# A helical minibinder against an Algoriphagus host attachment protein

Target, the Algoriphagus host attachment protein, or possibly one domain of it: METKENKKLGVWMDQSHAFLISCENHQASLLEEVESPVESMVRYPGETDSKIRVGSTHAASNNEIKTNHIHQEQVKRYFSLLEDKLAGYDEILLSGPGVLKTQFLKQISSNKAFSKVKVHTVDADKMTSNQLLAFVKNHFS

Starting binder, 78 residues: HVTIADVRRLIARAREAIAEQERRGGPRGARYAEAFERILGFLEYLLSEMQAGDYAHAQTQYEIIRRLYDKVMARVRQ

Predicted starting complex, target first:
């Protein structure tokens, strides 16, 4: 039995936040703000503030490797949180600045659960919440 | 059911929260002020829809935004 209802979700994301916006009956509504654990990585400058930076790539290299692994884990955790929220939608708009949304798209493209989901990617700089709701509404109208 | 007055009251509380966090200052003050600014924007969009006579999702949107406001306020108090 074919359903005529098409579940649409707009996602605007950057490294700090993702906003999930439903679109039903041509109306955009905030569903959720997902806060990224990646933001907390920016708050640890001391891990890159090695006292032996001058002439010592060994200590700086260790801190850089540890910081890179933590960052990669936080990004993967962020994507996993978002992926769980996208379940059950038929059409998804991924938006936001830079390459983060493209990295996320790559992850969900390898997931069979999303094999039939129509995903559109649009570059979008930071906007006000008002502009974001209008942006999602206009995309799916 | 939610009214325009209810939304205006929460807008006022969000504006007060922004001002308080800006007075607090520092990285936490800035972070929480930005969070309340986002909440304010969602409320202003909701208000404009209700003022245009579109109440189809008003109650649900108000409740989601109010929960987000309460969540941020709880973090402020930690």
């Amino acid at each position: 039995m074919e359903t005529k209802e098409n579940k649409k979700l707009g996602v605007w994301m950057d490294q700090s936040h993702a906003f999930l916006i439903s679109c039903e009956n041509h109306q955009a509504s905030l569903l959720e703000e997902v806060e990224s654990p990646v933001e907390s990585m920016v708050r640890y400058p001391g891990e890159t503030d090695s006292k032996i930076r001058v002439g010592s790539t060994h200590a700086a290299s260790n801190n850089e490797i540890k910081t890179n692994h933590i960052h990669q884990e936080q990004v993967k955790r962020y994507f996993s949180l978002l992926e769980d929220k996208l379940a059950g939608y038929d059409e998804i708009l991924l938006s936001g600045p830079g390459v983060l949304k493209t990295q996320f798209l790559k992850q969900i493209s390898s997931n069979k659960a999303f094999s039939k989901v129509k995903v559109h990617t649009v570059d979008a700089d930071k906007m006000t919440s008002n502009q974001l709701l209008a942006f999602v509404k206009n995309h799916f109208s | 059911h939610v009214t325009i007055a209810d939304v205006r009251r929460l807008i006022a509380r969000a504006r007060e929260a922004i001002a308080e966090q800006e007075r607090r200052g520092g990285p936490r003050g800035a972070r929480y002020a930005e969070a309340f600014e986002r909440i304010l924007g969602f409320l202003e969009y909701l208000l404009s829809e209700m003022q245009a006579g579109d109440y189809a999702h008003a109650q649900t949107q108000y409740e989601i935004i109010r929960r987000l406001y309460d969540k941020v306020m709880a973090r402020v108090r930690q």

The site combined target strands, bearing F19, Q27, L30, E33 and E35, with a target helix bearing S129, N130 and L133. The binder met it with its second and third helices and the loop between them. Every structure and every verdict on binding came from computation, not experiment. Each design altered the current lead, initially the starting binder, and was compared with it.

## Around target Q27 and L30

The E49N variant, modelled in complex with the target, was seemingly no different as a binder. On helix 2, E49 had only grazed target Q27 and A28, and the shorter, neutral asparagine grazed Q27 alone. This marginal position apparently had no need of a charge. The replacement was not kept.

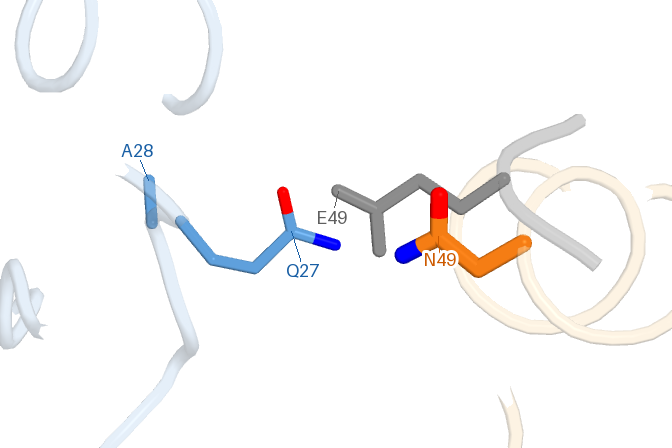
E49N beside target Q27 and A28, with the old side chain gray, the new one orange and target residues blue. The close-ups each come from a single predicted structure, whose polar contacts are dashed; some don't hold up in repeat predictions, and the text doesn't count them.

Q61R pushed predicted binding sharply downward. From helix 3, Q61 had rested against target S29 and L30 and hydrogen-bonded to the L30 backbone. With arginine, no reliable complex emerged, suggesting that a long, charged group could not stand in for the neutral amide. Glutamine stayed.

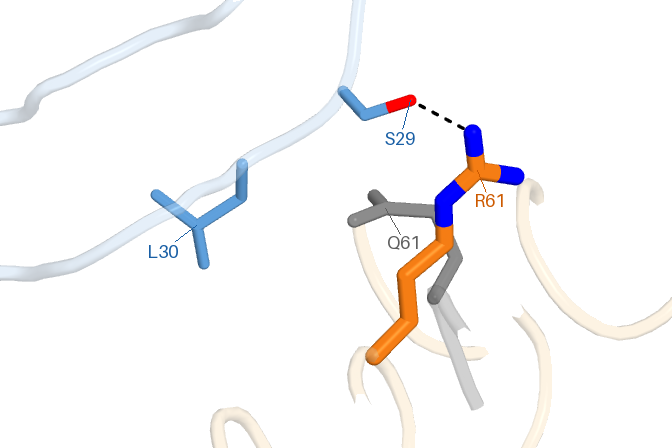
Q61R with target S29 and L30.

With A56S, computed binding improved greatly. The loop alanine had made no lasting contact, whereas serine hydrogen-bonded to target Q27, already a partner of binder D54. The small hydroxyl probably helped fasten the loop, although binder E34 lost its salt bridge to target K126. This design became the current lead.

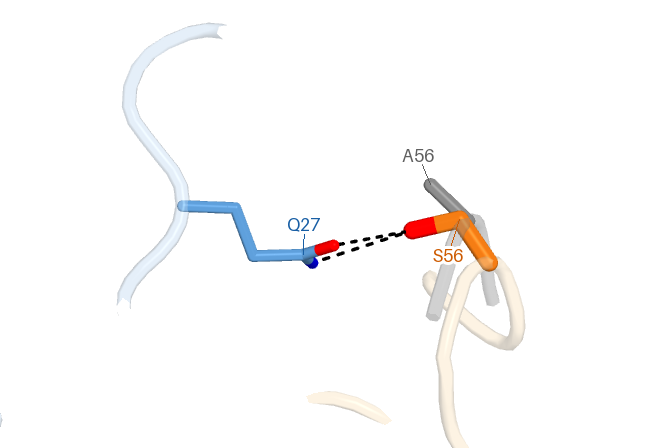
A56S with target Q27.

Q61E was predicted to be strongly affinity-lowering and was discarded. Glutamate kept the glutamine's contacts with target S29 and L30, including the backbone hydrogen bond. Elsewhere, binder H57 left target Q27, while binder K71 gained a salt bridge to target E33. These shifts did not clearly explain the drop, but sheltering a charge against the strand may have been costly.

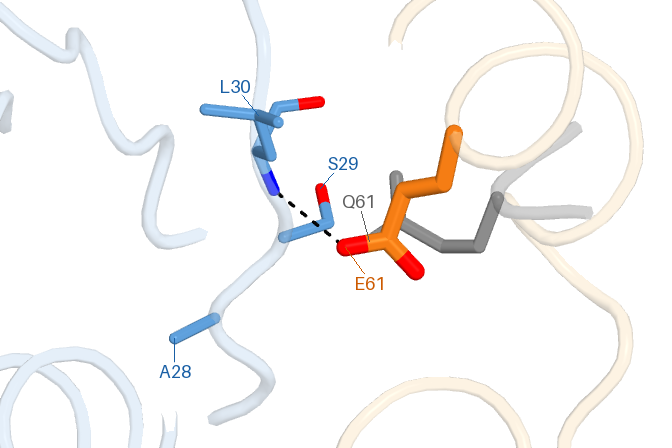
Q61E with target A28, S29 and L30.

## The periphery and the central face

After R8E and Y55F together, the modelled interface was plausibly more stable. Neither position, on helix 1 and in the loop respectively, touched the target consistently before or after. Binder R38 gained contact with target H17, but the cause of the improvement remained unclear, and neither replacement could be credited alone. Both entered the current lead.

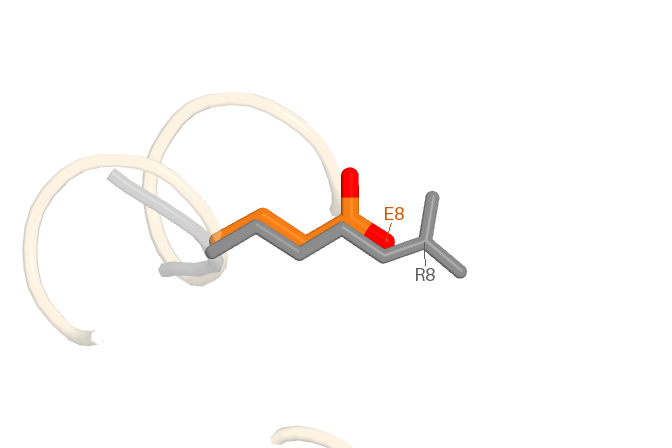
R8E, with no target residue near enough to be drawn.

The variant combining F42I and I64D was, in the model, a far weaker binder. F42 on helix 2 had nestled among target F19, L30, S129 and L133, while I64 on helix 3 had covered target L30 and L31. The variant could not be placed with confidence. Removing the ring or bringing an acid to a nonpolar patch could each have been responsible, and both were dropped.

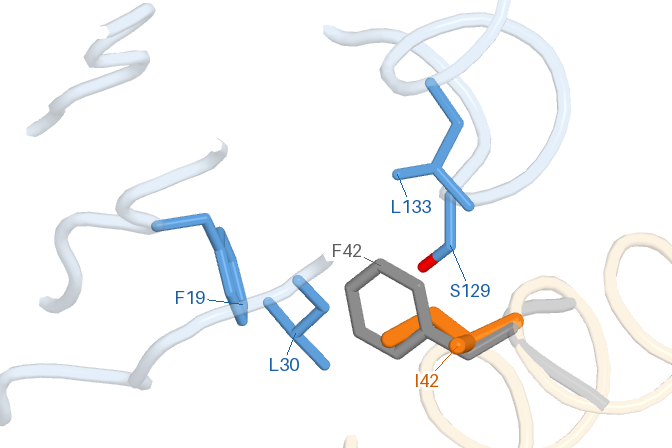
F42I, laid onto the earlier pose, with target F19, L30, S129 and L133.

E44R with K71M drove predicted binding steeply down. Position 44 on helix 2 merely brushed target N130 with either side chain. On helix 3, uncharged methionine gave up the salt bridge that K71 made to target E35 in the current lead, and binder Y45 also lost touch with target A134. The blame could not be apportioned, and the pair was set aside.

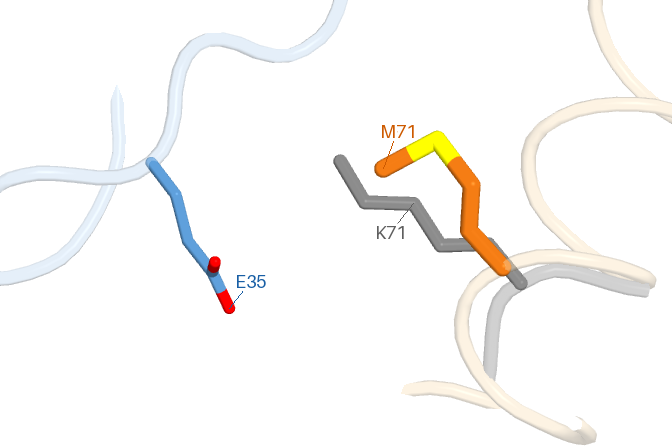
K71M with target E35.

## Helix 2 against the target's helix and strands

With Y45F, computed binding suffered badly. Tyrosine had lain along target N130, L133 and A134, whereas phenylalanine no longer reached A134. No hydrogen bond had been seen for the hydroxyl, so its value may have lain in extending or positioning the ring's contact with the target helix. Tyrosine was retained.

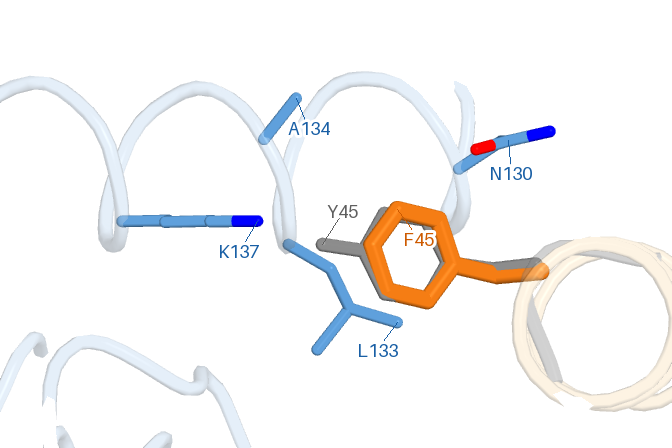
Y45F with target N130, L133, A134 and K137.

F42Y was predicted to be affinity-enhancing. Tyrosine kept the contacts with target L30, S129 and L133, exchanged F19 for E33, hydrogen-bonded to E33 and made a backbone hydrogen bond to S129. Binder R38 moved from target H17 to lie closer against E33, and binder K71 lost its bridge to target E35. The hydroxyl seemingly supplied a partner for the acid while the ring preserved nonpolar contact. This became the current lead.

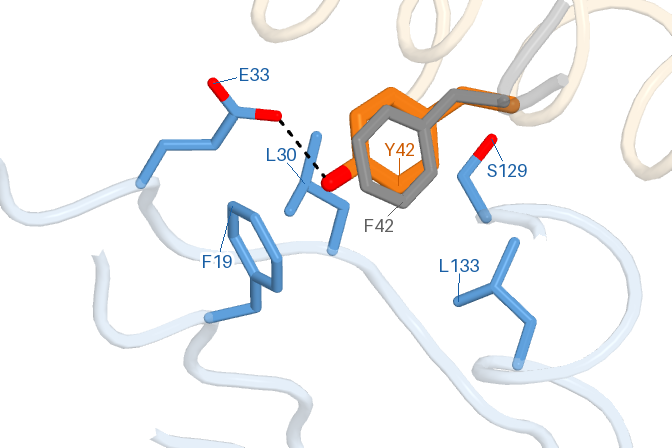
F42Y with target F19, L30, E33, S129 and L133.

The modelled interface after Y42E appeared far less stable. Glutamate removed the ring from between target L30 and L133 and presumably faced target E33 with a like charge where a hydrogen-bond donor had been. No dependable binding arrangement was found, and the lead stood.

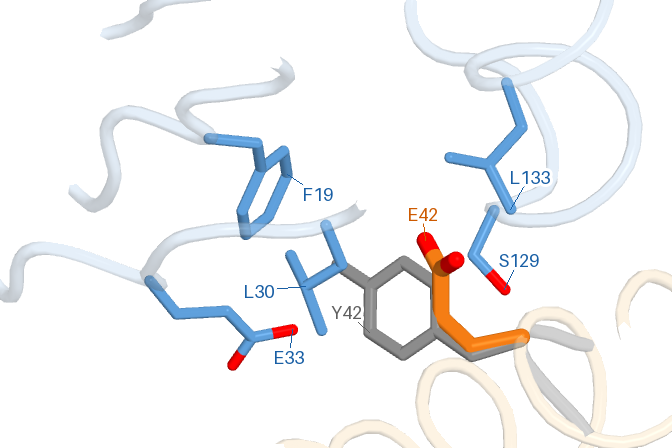
Y42E, laid onto the earlier pose, with target F19, L30, E33, S129 and L133.

The variant carrying R38G and Q61H looked a much weaker binder in prediction. R38 on helix 2 had leaned on target F19, formed a salt bridge with E33 and made a backbone hydrogen bond to S129; Q61 had held the target's L30 backbone. No convincing complex remained. Glycine removed a side chain and tends to loosen helices, while histidine changed the hydrogen-bonding geometry, so either might have done the damage. Neither was kept.

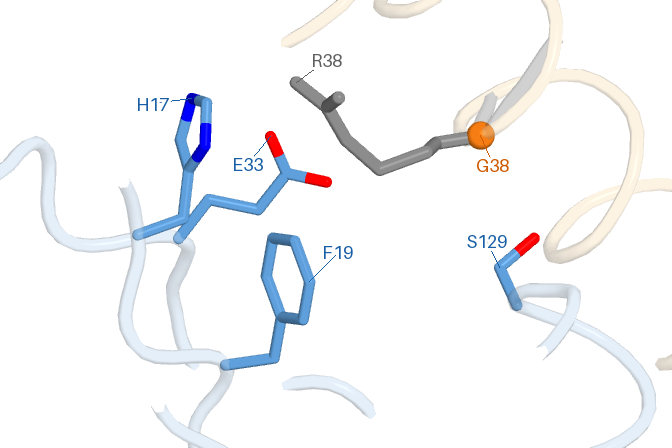
R38G, laid onto the earlier pose, with target H17, F19, E33 and S129.

Y42W sent computed binding far downward and was rejected. Tryptophan reached target F19 and I21 as well as L30, S129 and L133, but lost tyrosine's hydrogen bonds. Binder R38 lay less closely against target E33, Y45 left target A134, and E49 replaced D54 in bonding to target Q27. The larger ring probably unsettled the surrounding fit.

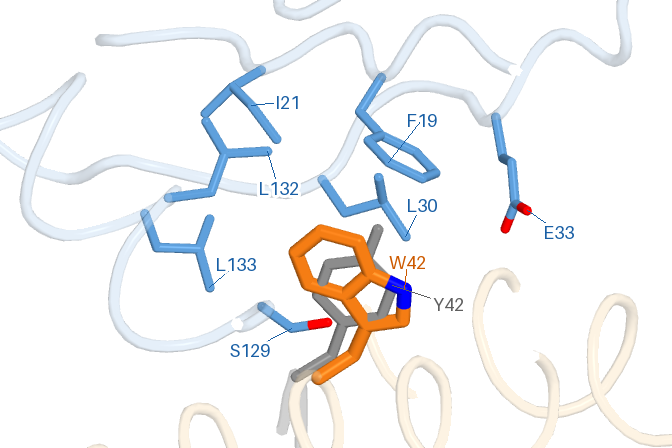
Y42W with target F19, I21, L30, E33, S129, L132 and L133.

## Helix 3 and the flanking contacts

With E34Q and L68I together, predicted binding was essentially unaffected. On helix 2, glutamine lost the salt bridge to target K126, which the current lead had regained. On helix 3, isoleucine touched target E33 as leucine had. Binder R38 and Y42 lost close contact with target E33 and L133 respectively. The K126 bridge seemed dispensable, but the pair was not adopted.

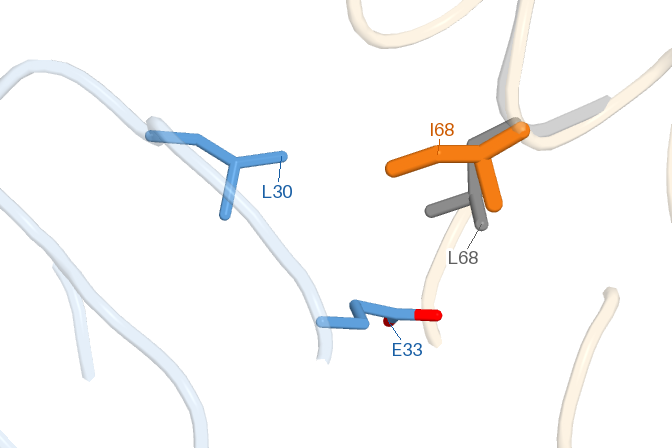
L68I with target L30 and E33.

Q61T with I64F was computed to be severely affinity-lowering. Both original residues had contacted target L30, and the variant found no trustworthy position on the target. Threonine may have been too short to reach the backbone, or phenylalanine too bulky beside L30 and L31. The lead was unchanged.

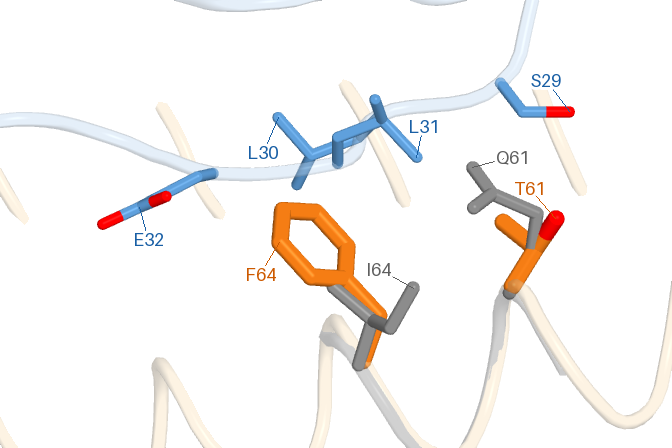
I64F and Q61T, laid onto the earlier pose, with target S29, L30, L31 and E32.

After I65M, the predicted interface was much less stable. Isoleucine on helix 3 had scarcely reached target L30, and methionine pressed against it. However, binder Y42 lost its hydrogen bond and contact with target E33, and R38 lay less closely against that residue. The longer side chain may have displaced more valuable interactions, and it was not kept.

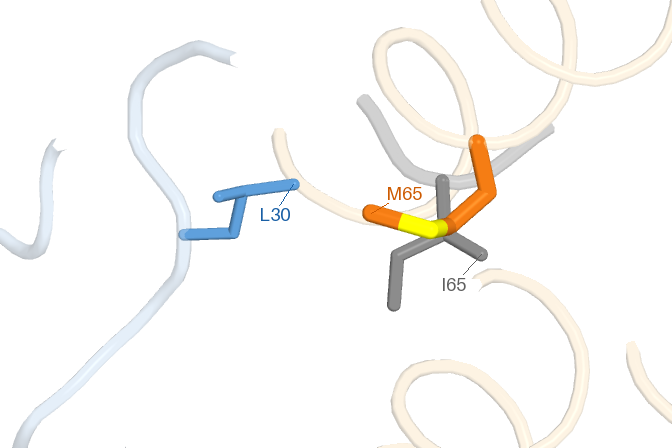
I65M with target L30.

The I64V variant, modelled with the target, bound about as well as the current lead. The smaller valine kept target L30 but no longer reached L31, suggesting that the L31 contact mattered little. Isoleucine remained.

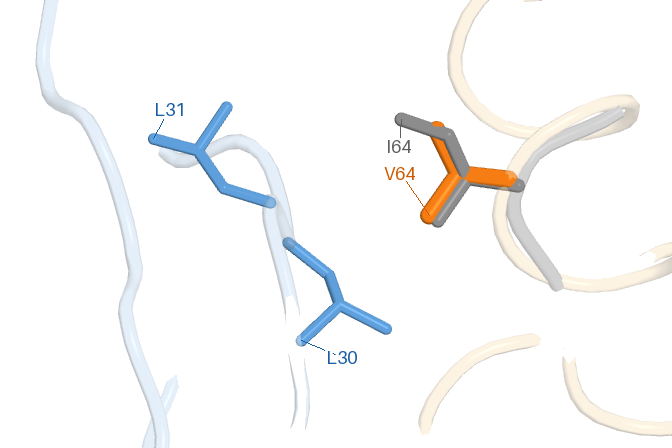
I64V with target L30 and L31.

I64R moved predicted binding in neither direction. Arginine gave up isoleucine's nonpolar contact with target L30, hydrogen-bonded to that residue's backbone instead, and still lay against L31. One interaction plausibly compensated for the other, and the lead stayed as it was.

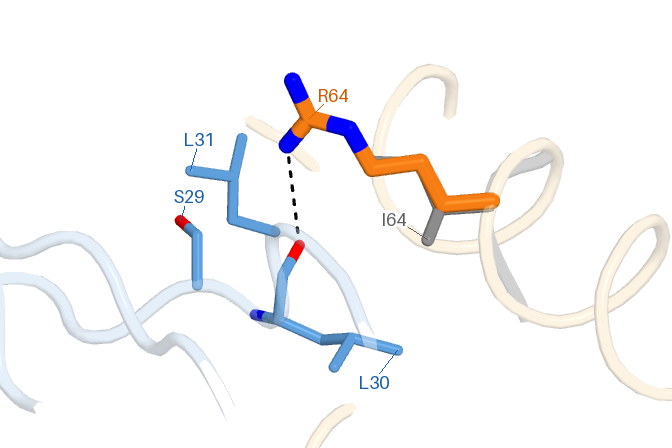
I64R with target S29, L30 and L31.

## What the target asked of a binder

The best design carried R8E, F42Y, Y55F and A56S, and was predicted, with a confidently modelled interface, to bind far better than the start.

Final sequence: HVTIADVERLIARAREAIAEQERRGGPRGARYAEAFERILGYLEYLLSEMQAGDFSHAQTQYEIIRRLYDKVMARVRQ

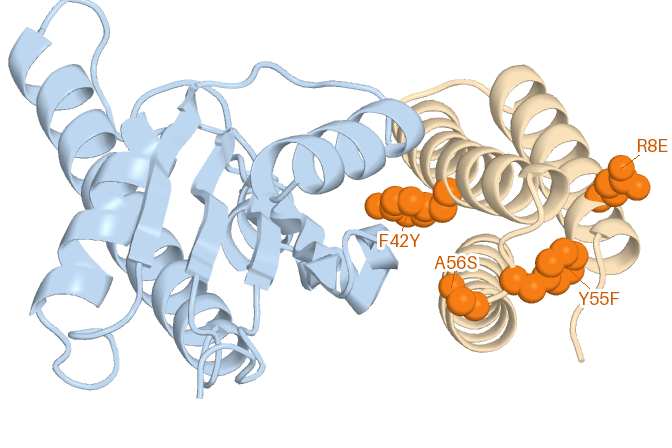
The whole final complex, target pale blue and binder pale orange, with side chains that differ from the start as orange spheres.

The predictions favored tyrosine at binder position 42, with its ring between target L30 and L133 and a hydrogen bond to E33. They also favored tyrosine at 45 along the target helix, serine at 56 bonding to target Q27, and neutral glutamine at 61 against the target's L30 backbone. Binder R38 paired with target E33, although its importance was never isolated. Position 64 accepted isoleucine, valine or arginine, and the charges at 34 and 49 seemed optional.

The predictions argued against arginine or glutamate at 61, glutamate or tryptophan at 42, phenylalanine at 45 and methionine at 65. Well-placed polar groups around a nonpolar center fared better in the models than added bulk.